The target is the Ig-like C1-type domain of the large subunit (p51) of human FcRn, the receptor that rescues IgG from degradation. The site is a patch of beta strands and an adjoining loop, and the binder is an 81-residue helical miniprotein.

Target sequence: PPSMRLKARPSSPGFSVLTCSAFSFYPPELQLRFLRNGLAAGTGQGDFGPNSDGSFHASSSLTVKSGDEHHYCCIVQHAGLAQPLRVE

Starting binder: PSRAELARALRRALIQEGMLENLSEAERREIVRRARSPRDAVRRVFAILRRRLRAKGDLDEAQTEFSEALLWRSVRRALRQ

Every structure and binding effect here is computed, not measured. All mutations are in the binder, and each trial builds on the current lead, the best design so far.

## Trial 1: Positions 15 and 22

Problem: Does I15->K + N22->H enhance affinity over the starting design?

Solution: No, predicted affinity is diminished. In the starting binder, I15 on helix 1 rests against target Q83, while loop residue N22 hydrogen-bonds to the backbone of target G38. The variant has no reliable docked position, so neither mutation can be singled out, and both are dropped.

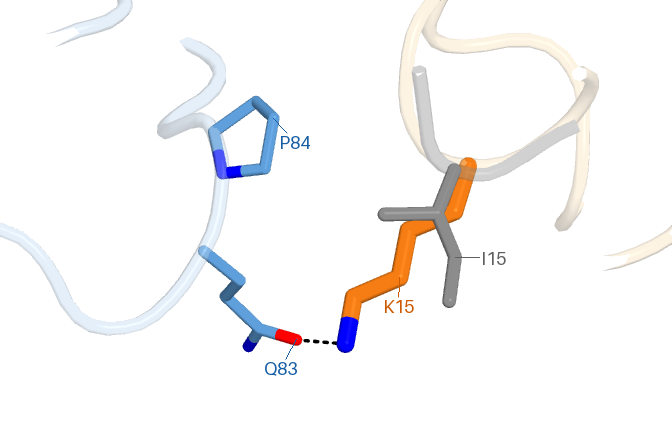
I15->K near target Q83 and P84, with the old side chain gray, the new one orange and target residues blue. Throughout, dashed lines are the polar contacts of just the one model drawn; the description keeps to bonds found in a majority of the models.

## Trial 2: Positions 15 and 18

Problem: If I15->S + G18->I were the only difference from the current lead, would binding stay the same?

Solution: Yes, it is predicted to stay about the same. Serine shrinks the side chain that meets target Q83, and isoleucine replaces a loop glycine whose backbone hydrogen-bonds to target R86. The variant's placement is uncertain, so contacts cannot explain the tie. The starting design stays.

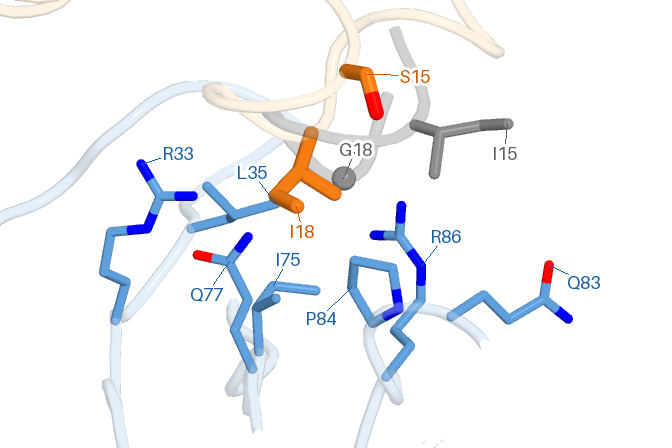
I15->S + G18->I, with target residues including Q77, Q83 and R86.

## Trial 3: Position 63

Problem: Should Q63->M go into affinity maturation?

Solution: No, it seems to undermine predicted binding. On helix 4, Q63 hydrogen-bonds to the backbone of target R36, L39 and A40. Methionine has similar reach but no amide to make those bonds. That may explain the loss, though the variant cannot be placed with confidence.

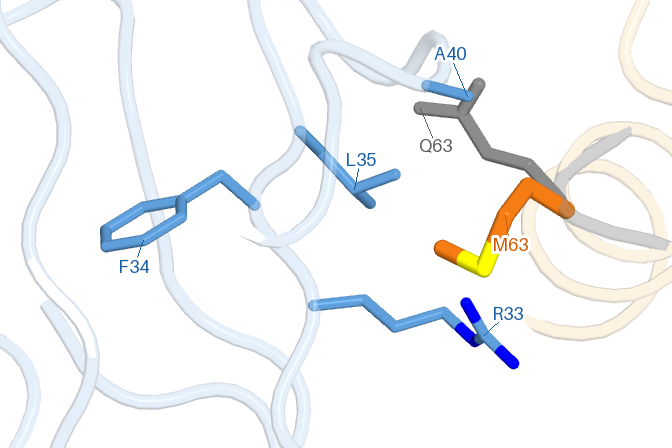
Q63->M near target R33, F34, L35 and A40, with the old binder laid onto the new pose.

## Trial 4: Positions 22 and 58

Problem: Is N22->Q + D58->L predicted to improve on the current lead?

Solution: Yes, it is a predicted improvement. Q22 lies against target G38 instead of hydrogen-bonding to it, and loop residue L58 meets target N37 as aspartate did, but without the charge.

Elsewhere, the binder's I15 backbone gains a hydrogen bond to target Q77, and M19 settles onto target L39 and A40. Binder L53 leaves target N37, and Q63 loses its bonds to the backbone of target R36 and L39. The benefit may come from this broader reseating, and both mutations carry forward together.

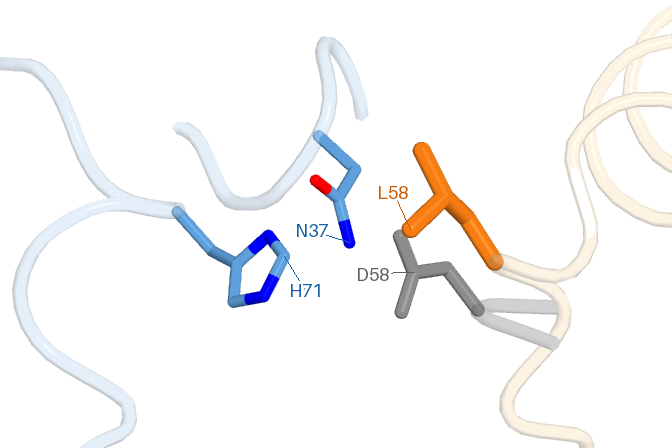
D58->L beside target N37 and H71.

## Trial 5: Position 67

Problem: How does S67->F affect affinity for the target?

Solution: Predicted affinity falls sharply. S67 on helix 4 nestles against target L39 and A40 and hydrogen-bonds to the latter's backbone. Phenylalanine has no hydroxyl and is probably too large for this close approach. No convincing complex emerges, and serine stays.

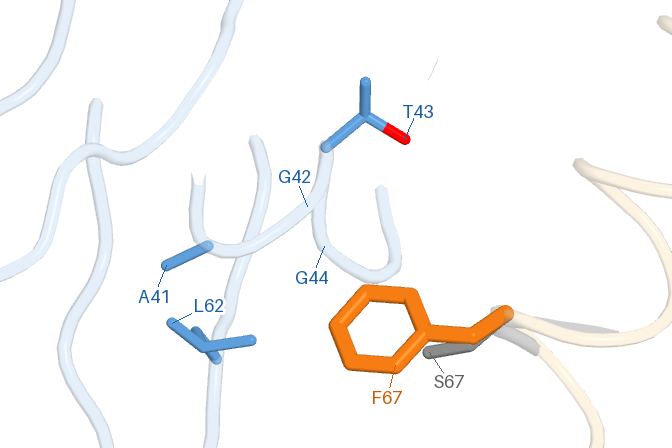
S67->F near target A41, G42 and T43, with the old binder laid onto the new pose.

## Trial 6: Positions 64 and 65

Problem: Does T64->V + E65->A enhance affinity over the current lead?

Solution: Yes, modelled affinity is enhanced. On helix 4, V64 only grazes target L39, where threonine sat against it, and position 65 has no lasting target contact before or after.

The gains appear elsewhere: binder Q63 hydrogen-bonds to both the backbone and side chain of target R36, and the binder's Q16 backbone bonds to target Q31. Alanine favors helices, so the pair may steady or shift helix 4, but their effects cannot be separated. Both join the current lead.

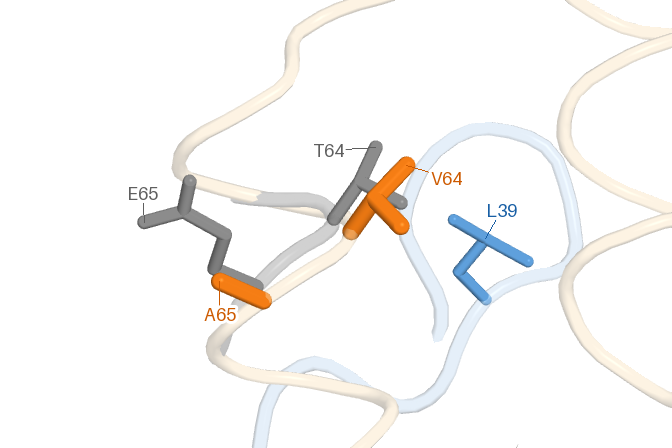
T64->V + E65->A with target L39.

## Trial 7: Position 67

Problem: With S67->V as the only change, would binding remain the same?

Solution: No, it is predicted to decrease greatly. Valine is much smaller than phenylalanine, yet it also yields no dependable bound arrangement. It cannot replace serine's hydrogen bond to the backbone of target A40, and its branched side chain may crowd the strand. The mutation is dropped.

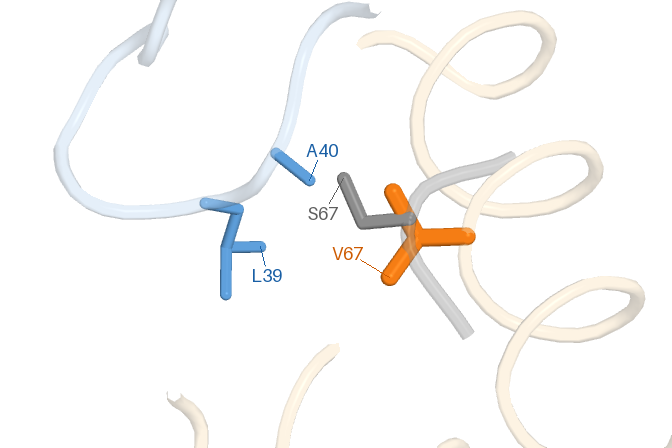
S67->V beside target L39 and A40.

## Trial 8: Position 16

Problem: Does Q16->L belong in affinity maturation?

Solution: No, it appears to undermine predicted binding severely. Q16 on helix 1 uses its backbone to hydrogen-bond to target Q31 and R33. Leucine has the same backbone, so those contacts do not explain the drop, and the variant's docking is too uncertain to say more.

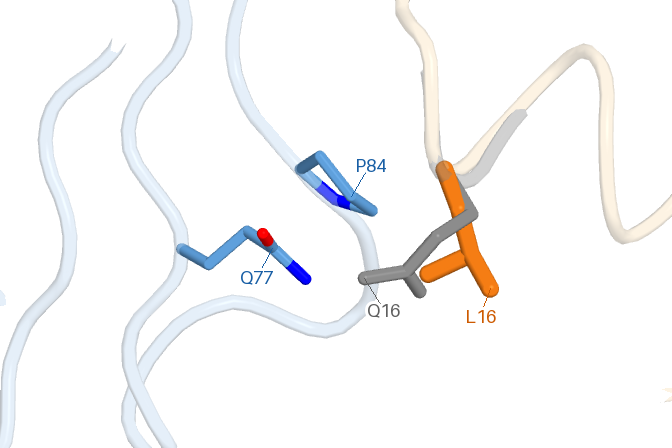
Q16->L near target Q77 and P84, with the old binder laid onto the new pose.

## Trial 9: Position 67

Problem: Is S67->A expected to improve on the current lead?

Solution: No, it is a predicted step backward, though milder than with phenylalanine or valine. Alanine still fits against target L39 and A40 but loses the hydrogen bond. Binder Q16 also loses its bond to target Q31, and F46 on helix 3 leaves target L39. Together, these substitutions suggest that small size preserves the fit while the hydroxyl adds grip. Serine stays.

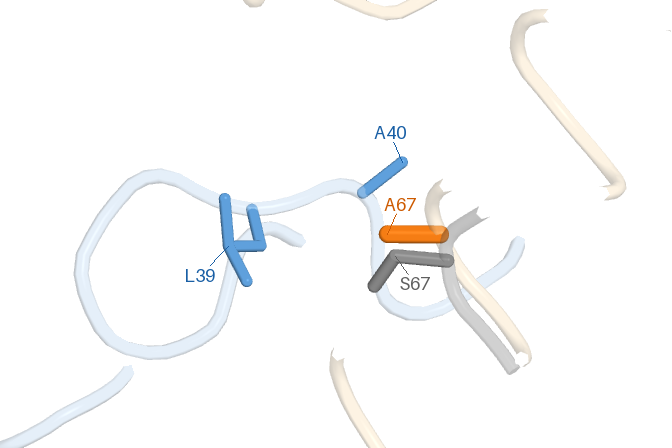
S67->A beside target L39 and A40.

## Trial 10: Positions 19 and 60

Problem: What does M19->V + D60->E do to affinity?

Solution: Computed affinity drops steeply. Both are loop positions: M19 covers target L39 and A40, while D60 only brushes target R36. Losing methionine's long, flexible reach is a plausible cause, but with paired mutations and no trustworthy pose, that remains a guess. Neither is kept.

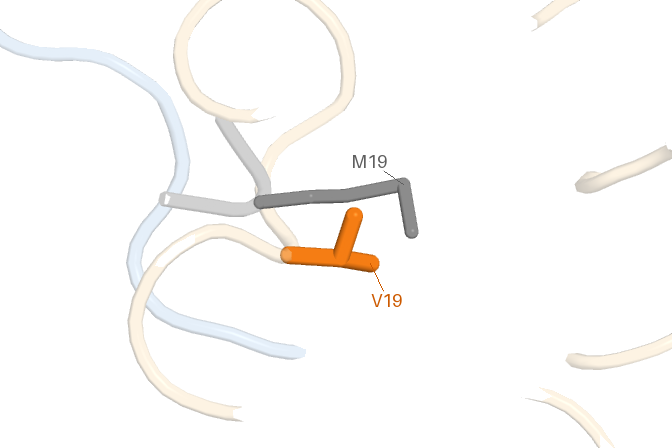
M19->V, with the old binder laid onto the new pose and no target residue close enough to draw.

## Trial 11: Position 63

Problem: Does Q63->H show enhanced affinity over the current lead?

Solution: Yes, predicted affinity is slightly enhanced. Histidine stays against target R36 but gives up glutamine's hydrogen bonds there and its contact with target L39. Meanwhile, binder E17, V64 and L70 gain packing against target A40, L39 and A41, respectively, and Q16 loses its bond to target Q31.

Glutamine's bonds therefore look dispensable in this background, perhaps because the compact polar ring lets its neighbors fit more closely. H63 is carried forward.

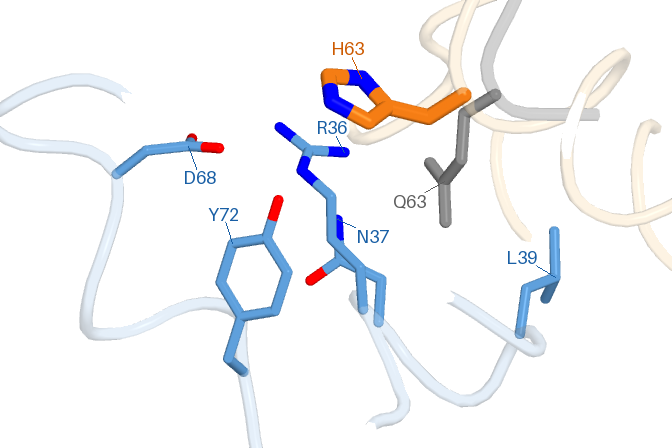
Q63->H among target R36, N37, L39, D68 and Y72.

## Trial 12: Positions 16 and 63

Problem: Would binding be unchanged by Q16->H + H63->E?

Solution: No, it is predicted to decrease substantially. H16 keeps its backbone bond to target R33 and adds hydrogen bonds to target Q31, while E63 still leans on target R36. Binder S67 gains packing on target A40, and V64 loses target L39. These contacts do not account for so large a decline, a reminder that extra hydrogen bonds need not mean a better design. The pair is discarded.

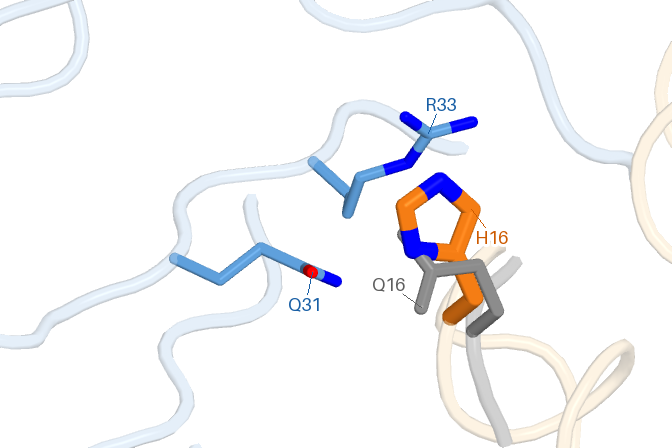
Q16->H beside target Q31 and R33.

## Trial 13: Positions 21 and 58

Problem: Should E21->D + L58->Q enter affinity maturation?

Solution: No, the pair seems to weaken modelled binding. Loop residue D21 preserves the salt bridge to target R86, and Q58, like leucine, only skims target N37 and H71. The losses are farther away, where binder F46 leaves target L39 and L70 leaves target A41. A shorter acid or a more polar loop might nudge the binder off this packing.

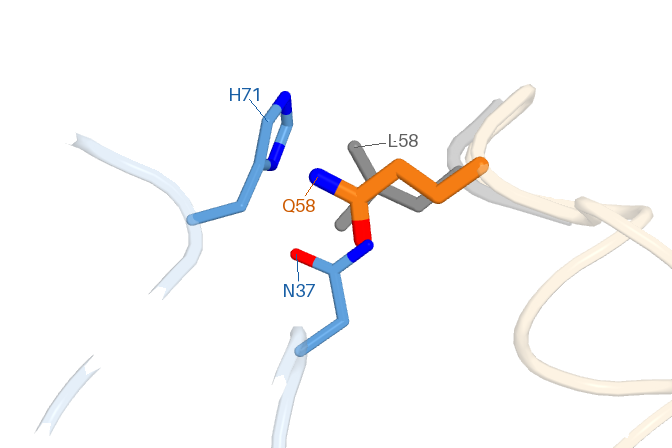
L58->Q beside target N37 and H71.

## Trial 14: Positions 15 and 70

Problem: Is I15->E + L70->R predicted to improve on the current lead?

Solution: No, it is a large predicted step backward. Position 15 loses its backbone hydrogen bond to target Q77 and keeps only a faint contact. On helix 4, L70 covers target A40 and A41, whereas arginine shifts to target G42 and brings its positive charge near target R33.

Repulsion and lost packing may outweigh the new contacts that binder H63, F66 and S67 make with target Y72, G42 and A40. Neither mutation is tested alone, and neither is kept.

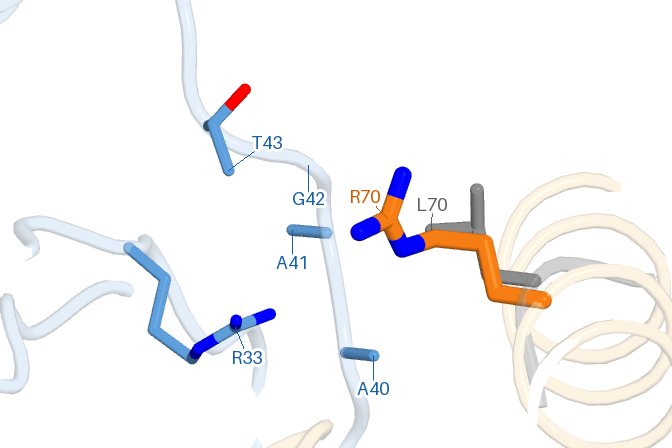
L70->R near target R33, A40, A41 and G42.

## What the target wants

The best design comes from trial 11 and carries N22->Q + D58->L + Q63->H + T64->V + E65->A. It is predicted to bind far better than the start, with moderate confidence in the modelled interface.

Final binder: PSRAELARALRRALIQEGMLEQLSEAERREIVRRARSPRDAVRRVFAILRRRLRAKGLLDEAHVAFSEALLWRSVRRALRQ

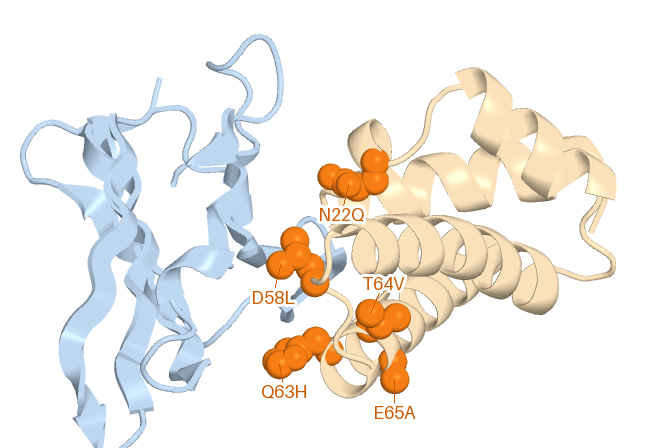
The final complex, with the target pale blue, the binder pale orange and side chains that differ from the start as orange spheres.

The predictions favor mostly nonpolar cover over target L39, A40 and A41, supplied by binder M19, F46, L49, L53, V64, F66 and L70. The clearest preference is serine at binder position 67, which is small enough to approach the strand and can hydrogen-bond to its backbone.

Around that center, the acidic binder residues E17, D60 and E21 pair with target R33, R36 and R86, respectively, while the backbones of binder I15 and Q16 bond to target Q77 and R33. Glutamine is strongly favored over leucine at 16, and histidine slightly over glutamine at 63. Q22 with L58, and V64 with A65, are supported only as pairs.

The predictions argue against adding bulk or removing the hydroxyl at 67, and against methionine at 63. More tentatively, because the evidence comes from paired mutations, they disfavor shortening M19, putting a charge at 15 or an acid at 63, and placing arginine at 70 near target R33.